# Tuning a helical minibinder against a hemerythrin-like domain

The target is a hemerythrin-like domain-containing protein from Betaproteobacteria; domains of this family are typically helical bundles. Every structure and every outcome described here was computed, and none was measured.

Target sequence: MRNPFSTETVGFDTPIAMLIACHDRVRHYAALLPKLAEHVSTHGADAEAARAAAAVLRYFDVAAPLHHQDEDDLLFPLLHERGDEALRGAIDELHAEHDVLGAQWQALRPALIALTEGRAATLGEDAARCFASDYPAHAAREELEVYPCVAVLLSTGELADIGRRMADHRSTQQVKK

The binder is a 64-residue minibinder.

Starting sequence: MEGNSLREAWKEVISFLVNQYPEERLEELMEELEEAYEEDNHEEFNKLADKLEDLFIKLEIKYI

Predicted complex (target, then binder):
């Protein structure tokens, strides 16, 4: 399967594939956190810890919020409006989980920042493990219960528009920084 | 002695990202990274990992 990020067609041709690709990145970056916590507890705040912390921070500070914004602003409202009671309930729960995951991330952030600066810090092993478990479970539920409804509930034109707006979110985010 | 799994997990993340952007330049760097990992060459591994991460930032992989 071709990498969906490798062509100029990534935008409006493949918005659900883009969301799933983000989930795959979430799984990989989140898995670093328990390993980083263990590494810091045994080796301290060394250069390897700083490098891993910086990578995790860059991903979850920027890409993960954009992913939730794509869903909350563009995808979930249309599916919620058009779906049955079960789909609406799942979307309500998943939307609320975005806030919970955001709070878990904010709790992890200070230690990660310290590690990038070479300062001694303790990354909570239980908090890291919970985040590394909870986020993939959240993503899997979206993939199992929500995304399959897209082909039934949305037209190809609506999907293309969602793809363009996802790209706009990224352009606007870069300019505001 | 104690295994250090952070470097292994880091290699897996980088490998995944390279597969999302299968360019010859990235694939060559990934092959070098895997070789450094297998040789337990920490200095070369870290140098290559930094170079790959800088390229990913330029490719805006983190925003999707």
């Amino acid at each position: 399967m071709r990498n969906p990020f490798s062509t100029e067609t990534v935008g409006f041709d493949t918005p659900i594939a883009m969301l799933i690709a983000c989930h795959d990145r979430v799984r990989h970056y989140a898995a670093l956190l328990p390993k980083l916590a263990e590494h810091v507890s045994t080796h301290g705040a060394d250069a390897e810890a700083a490098r891993a912390a910086a990578a995790v921070l860059r991903y979850f500070d920027v890409a993960a919020p954009l992913h939730h914004q794509d869903e909350d602003d563009l995808l979930f409202p249309l599916l919620h409006e058009r779906g049955d009671e079960a789909l609406r309930g799942a979307i309500d729960e998943l939307h609320a989980e975005h806030d919970v995951l955001g709070a878990q991330w904010q709790a992890l952030r200070p230690a990660l920042i310290a590690l990038t600066e070479g300062r001694a810090a303790t990354l909570g092993e239980d908090a890291a493990r919970c985040f590394a478990s909870d986020y993939p479970a959240h993503a899997a539920r979206e993939e199992l219960e929500v995304y399959p409804c897209v082909a039934v509930l949305l037209s190809t034109g609506e999907l293309a528009d969602i793809g363009r707006r996802m790209a706009d979110h990224r352009s606007t985010q870069q300019v505001k920084k | 002695m104690e295994g250090n799994s952070l470097r292994e997990a880091w290699k897996e993340v980088i490998s995944f990202l390279v597969n999302q952007y299968p360019e010859e330049r990235l694939e060559e760097l990934m092959e070098e990274l895997e070789e450094a990992y297998e040789e337990d060459n920490h200095e070369e591994f870290n140098k290559l990992a930094d170079k790959l991460e800088d390229l990913f930032i330029k490719l805006e992989i983190k925003y999707i």

The site is mostly helical surface, mixing greasy patches with charged side chains. Two binder helices cover it. From helix 1, Leu6, Trp10 and Val13 packed on a strip that included the target's Leu32, Leu36 and Ala52, while Arg7 formed a salt bridge with the target's Glu48. Further along, Phe16 and Leu17 reached the target's Arg25. From helix 3, Asp50 and Glu53 paired with the target's Arg51 and Arg58. At each step below, mutations were made in the parent sequence, meaning the best design so far.

## Leu6 on helix 1 and Glu53 on helix 3

Step 1 made Leu6Ile/Ile64Leu, one mutation in helix 1 and one in the C-terminal tail. The pair came out behind the parent sequence in the prediction, which was kept. Ile6 still packed on the target's Lys35, Leu36, His39, Glu48 and Ala52, as Leu6 had. Residue 64 made only slight contact before and after, losing touch with the target's Met18 and Arg25. The binder also shifted, and these contacts do not clearly explain the drop.

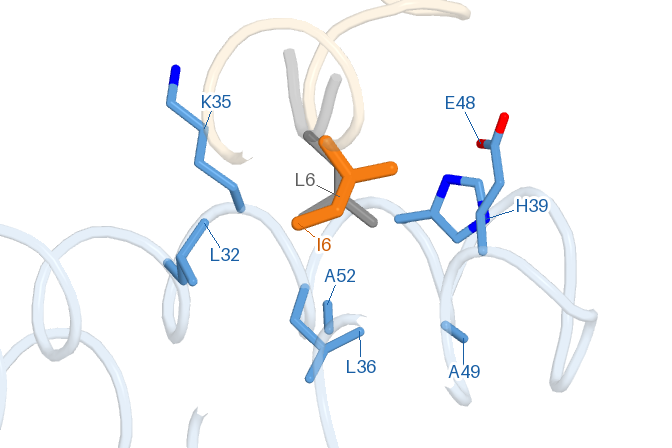
Leu6Ile, with the old side chain in gray, the new one in orange and target residues, including Lys35, Leu36, His39 and Ala52, in blue. Throughout, dashed lines are the polar contacts of just the one model drawn; the description keeps to bonds found in a majority of the models.

Step 2 made Glu53Arg, in helix 3. Predicted affinity was about level, so the parent sequence stayed. Glu53 had packed on the target's Arg58 and formed a salt bridge with it; Arg53 only grazed the target's Arg51, and Trp10 lost its packing on that same residue. Like charges probably kept Arg53 from replacing the salt bridge. Why the prediction held level despite these losses is not evident from the contacts.

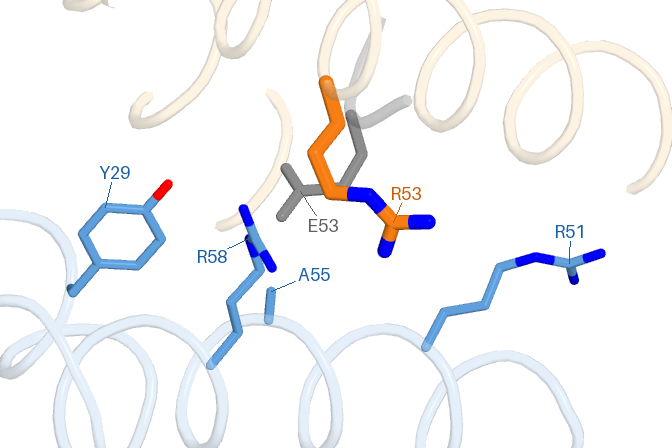
Glu53Arg, shown with the target's Tyr29, Arg51, Ala55 and Arg58.

## The face of helix 1: Ala9, Phe16 and Leu6

Step 3 made Ala9Trp, in helix 1. It is expected to be a far weaker binder, and the parent sequence remained. The small Ala9 had packed on the target's Lys35. With Trp9 the model could not place the binder reliably, so no new contacts can be read. A likely reason is size: a large indole where only a methyl group had sat.

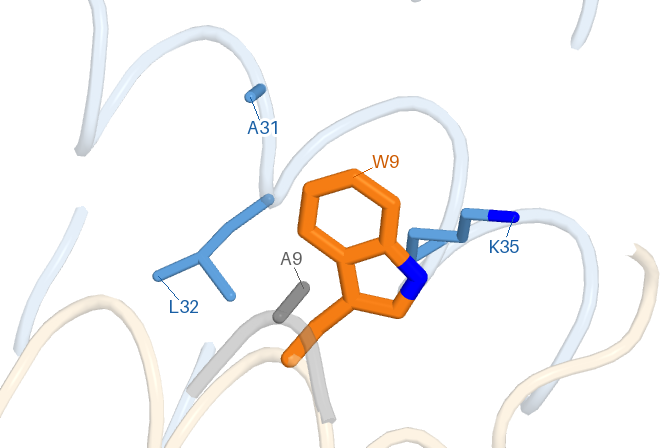
Ala9Trp, shown with the target's Ala31, Leu32 and Lys35.

Step 4 made Phe16Tyr/Pro22Ile, the first late in helix 1 and the second in the loop after it. The double mutant is inferior by a wide margin in the prediction, and was dropped. Phe16 had packed on the target's Asp24, Arg25 and His28, whereas Pro22 had no lasting contact with the target. The predicted placement became unreliable. Tyr16 adds a polar hydroxyl to the ring, which may have been unwelcome, but the loop change could equally be responsible.

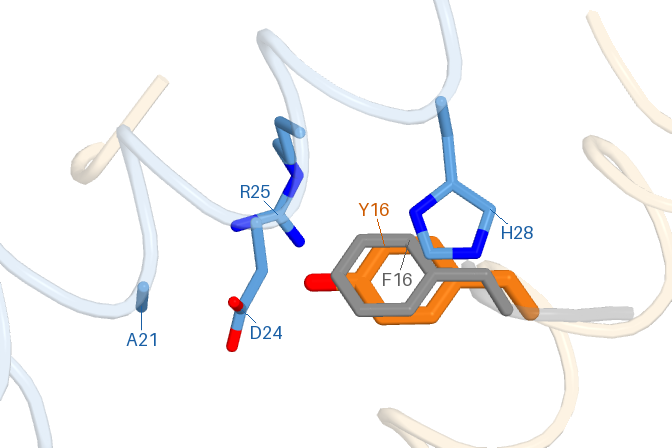
Phe16Tyr, shown with the target's Ala21, Asp24, Arg25 and His28.

Step 5 made Leu6Trp/Tyr63Asp, near the start of helix 1 and the end of helix 3. Predicted affinity fell sharply, leaving the parent sequence in place. Leu6 had packed across five target residues from Lys35 to Ala52, and Tyr63 had lightly touched the target's Arg25. Neither new side chain could be positioned with confidence. Trp6 may have been too bulky for the space leucine filled, though the two mutations were not tested apart.

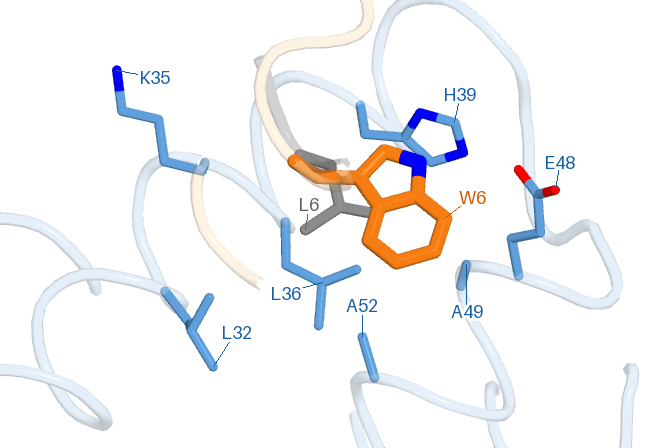
Leu6Trp, shown with target residues including Leu32, Lys35, Leu36, His39 and Ala52.

## Glu53 again, Val13, and the ends of the helices

Step 6 made Glu53Pro/Lys62Arg, both in helix 3. The combination is computed to be strongly unfavorable and was not carried forward. Glu53 had supplied the salt bridge to the target's Arg58; Lys62 had no steady partner. No dependable placement was predicted for the mutant. Proline cannot carry a charge to Arg58 and tends to disrupt helices, so it is the likelier culprit, although Lys62Arg came with it.

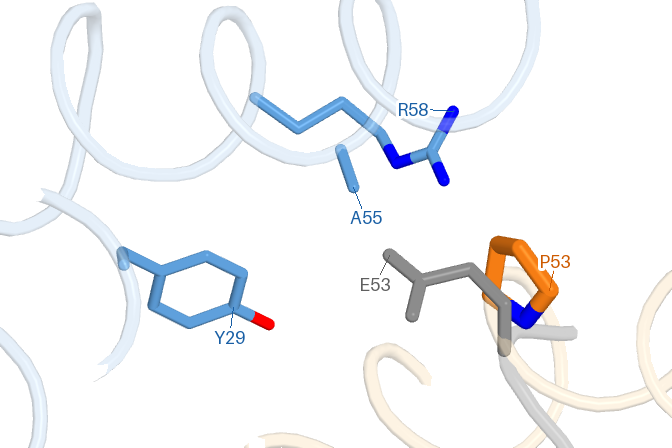
Glu53Pro, with the variant laid onto the earlier design's pose, beside the target's Tyr29, Ala55 and Arg58.

Step 7 made Val13Glu, in the middle of helix 1. It came out far behind in the prediction, and the parent sequence held. Val13 had packed on the target's His28, Tyr29 and Leu32. Once glutamate took its place, the model lost confidence in how the binder sits. The probable cause is a negative charge placed against a largely nonpolar patch.

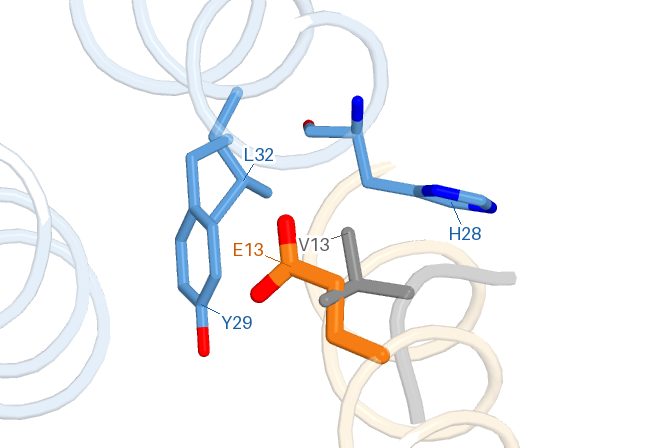
Val13Glu, shown with the target's His28, Tyr29 and Leu32.

Step 8 made Arg7Gly/Tyr63Gln, near opposite ends of the binder. This version is expected to be a weaker binder, so it was set aside. Gly7 has no side chain to form Arg7's salt bridge with the target's Glu48, and only its backbone hydrogen-bonded there. Residue 63 moved from a slight touch on the target's Arg25 to one on Thr14. As the pose shifted, Asn46, Asp50 and Glu53 lost their polar links to the target's Arg51 and Arg58. New contacts from Asn4, Phe45 and Glu60 did not offset this, and the lost charge pairs plausibly account for the fall.

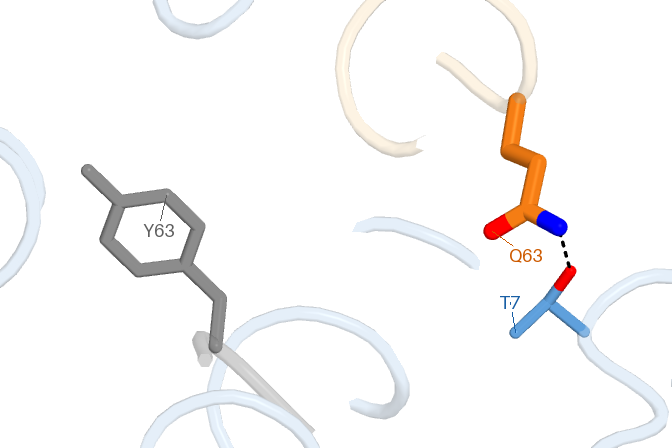
Tyr63Gln, with the old binder laid onto the new pose, beside the target's Thr7.

Step 9 made Val13Ile/Pro22Met, in helix 1 and the loop that follows. By the score the pair is greatly inferior, and the parent sequence stood. Val13 had packed on the target's His28, Tyr29 and Leu32, while Pro22 lacked a steady contact. The new arrangement could not be predicted with confidence. Isoleucine's extra bulk may have crowded the patch, but Pro22Met may also have contributed.

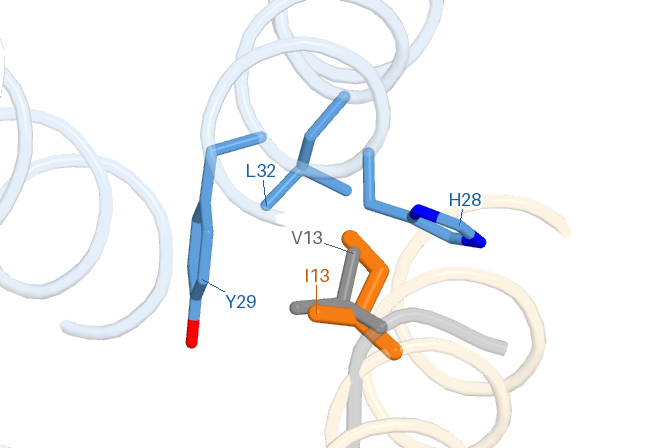
Val13Ile, shown with the target's His28, Tyr29 and Leu32.

## Residue 16, residue 13 and their partners in helix 3 and the tail

Step 10 made Phe16Val/Ile64Gln, in helix 1 and the tail. The pair is superior by the score and became the new parent sequence. The smaller Val16 still packed on the target's Asp24, Arg25 and His28, and Gln64 lightly touched Arg170 and Gln174. Elsewhere, the side chain of Gln20 gained hydrogen bonds to the target's Arg25 and to the backbone of Ala21, and Asn46 gained one to Glu48. These added polar contacts may explain the rise, though neither mutation can claim it alone.

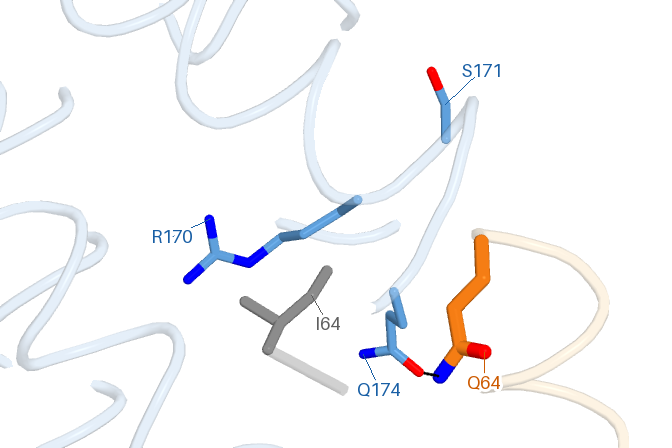
Ile64Gln, with the old binder laid onto the new pose, beside the target's Arg170, Ser171 and Gln174.

Step 11 made Val13Thr/Asp50Gln, in helices 1 and 3. Predicted affinity rose again, and this version was carried forward. Thr13, close to valine in size, kept the packing on the target's His28, Tyr29 and Leu32. Gln50 replaced Asp50's salt bridge to the target's Arg51 with a hydrogen bond. The pose shifted: Glu53 now hydrogen-bonded to and packed on Tyr29, while Arg7 exchanged its salt bridge with Glu48 for a backbone hydrogen bond. Val16 lost Asp24, and Asn46 lost its bond to Glu48. The new Tyr29 contacts may have outweighed these losses, but the pair was not separated.

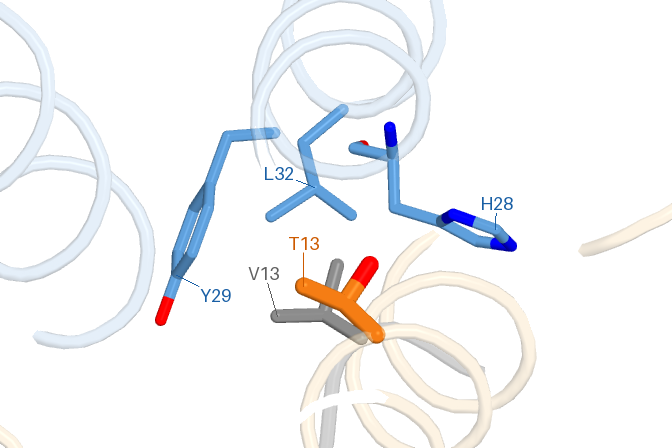
Val13Thr, shown with the target's His28, Tyr29 and Leu32.

## The end of helix 3, the tail and Arg7

Step 12 made Glu60Ile, near the end of helix 3. It is computed to be favorable, and it entered the parent sequence. Glu60 had formed a salt bridge with the target's Arg58; Ile60 instead packed on Arg25, Tyr59 and Ala63. Ile57 and Ile61 both gained packing on the target's Val62, and Asn4 gained a hydrogen bond to Lys35. This was a single mutation, so the gain is its own, probably because a nonpolar side chain suits the surface around Tyr59 and Ala63.

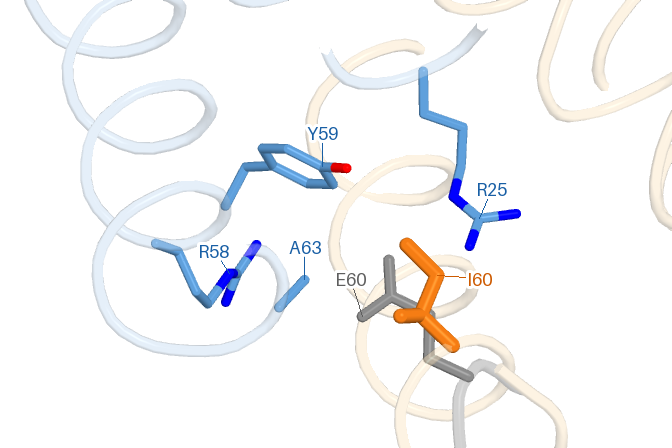
Glu60Ile, shown with the target's Arg25, Arg58, Tyr59 and Ala63.

Step 13 made Ile60Leu/Gln64Ala, at the end of helix 3 and in the tail. The double mutant came out behind in the prediction, and the parent sequence was retained. Leu60 kept Tyr59 and Ala63 but packed on the target's Arg58 rather than Arg25. Ala64 packed on Ala63 and Leu66 and bonded to Arg170 through its backbone, where Gln64 had both bonded to and packed on Arg170. In the shifted pose, Trp10 lost the target's Leu32 and Ala55, and Arg7 lost its backbone bond to Glu48. Those losses in helix 1 may outweigh new contacts from Asn46, Ala49 and Tyr63.

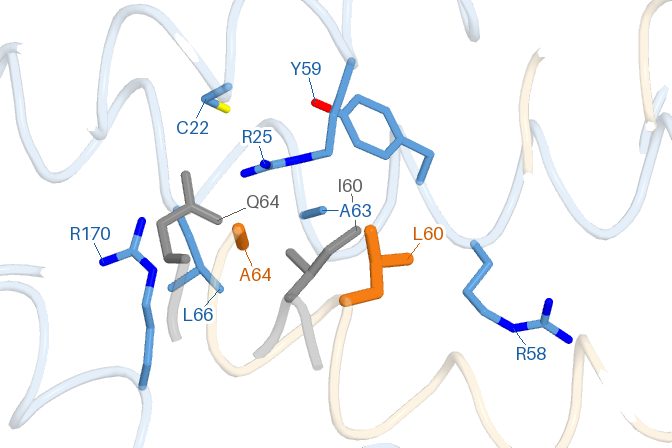
Ile60Leu and Gln64Ala, shown with target residues including Arg25, Tyr59, Ala63, Leu66 and Arg170.

Step 14 made Arg7Tyr/Tyr21Glu, in helix 1 and the loop after it. It is expected to be a much weaker binder, so the parent sequence was unchanged. Tyr7 kept the backbone hydrogen bond to the target's Glu48 but not arginine's packing there. Tyr21 had packed on the target's Phe5; Glu21 merely brushed Arg25. Asn4 lost its bond to Lys35, and Trp10 lost Leu32 and Ala52. Replacing an aromatic ring beside Phe5 with a charge is one plausible cause, but Arg7Tyr cannot be excluded.

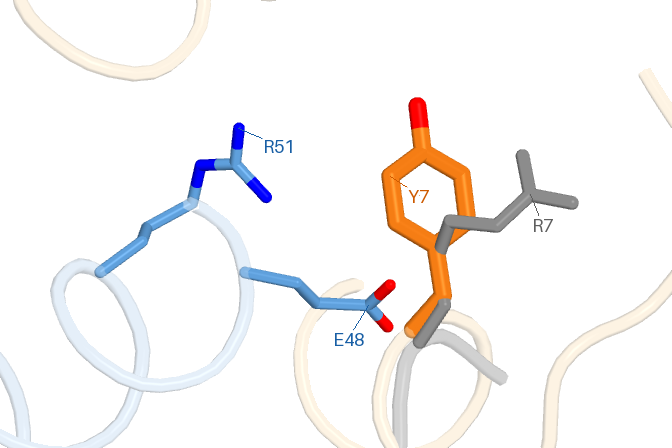
Arg7Tyr, shown with the target's Glu48 and Arg51.

Step 15 made Lys62Glu/Tyr63Leu, side by side at the end of helix 3. The pair is computed to be unfavorable and was not kept. Lys62 had only grazed the target's Gln174, and Glu62 had no steady contact. Residue 63 exchanged a light touch on Met18 for one on Phe5. Ile60 lost its packing on Arg25, which may account for part of the drop; the direct contacts were too slight to say more.

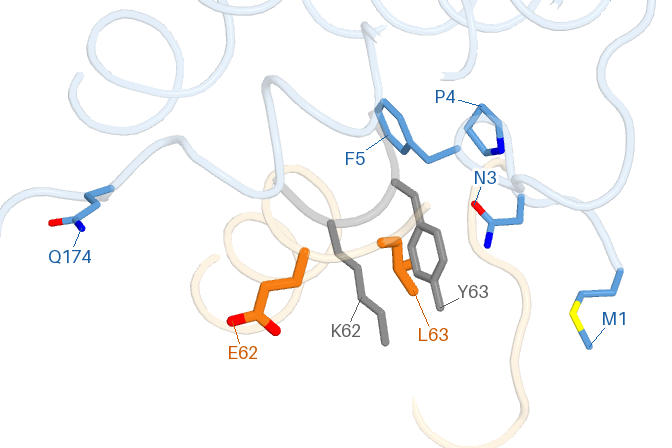
Tyr63Leu and Lys62Glu, shown with target residues including Asn3, Pro4, Phe5 and Gln174.

## The resulting interface

The best design overall was the one from step 12, carrying Val13Thr, Phe16Val, Asp50Gln, Glu60Ile and Ile64Gln. It is expected to be a far stronger binder than the starting design, and its interface was predicted with confidence.

Final sequence: MEGNSLREAWKETISVLVNQYPEERLEELMEELEEAYEEDNHEEFNKLAQKLEDLFIKLIIKYQ

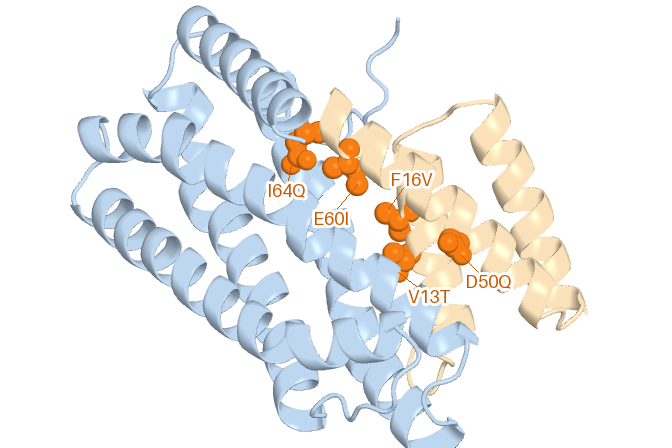
The whole final complex, with the target in pale blue, the binder in pale orange and the side chains that differ from the start as orange spheres.

## What this target wants from a binder

The predictions favor a helix 1 that packs closely without excess bulk. Leu6 and Trp10 cover the target's Leu32, Leu36 and Ala52, and position 9 is best left small, since tryptophan alone did great harm there. Position 13 favors a compact, uncharged side chain: glutamate failed by itself, threonine did well alongside Asp50Gln, and isoleucine did badly alongside a loop change. Valine at 16 looks promising, though it was tested only with Ile64Gln.

Near the target's Glu48, keeping Arg7 is the safer choice, as both replacements fell in pairs. In helix 3, Gln50 and Glu53 offer polar contacts to Arg51 and Tyr29. Arginine was tolerated at 53 in the starting design, whereas proline coincided with a steep fall. Isoleucine at 60 has the clearest support, packing beside Tyr59 and Ala63; leucine there came out worse, but together with a tail change. Gln64 suits Arg170, again on paired evidence. What to avoid, on these predictions, is bulk at position 9, charge at position 13 and, more tentatively, changes to Pro22, Tyr21 or Tyr63, which were only ever tested in company.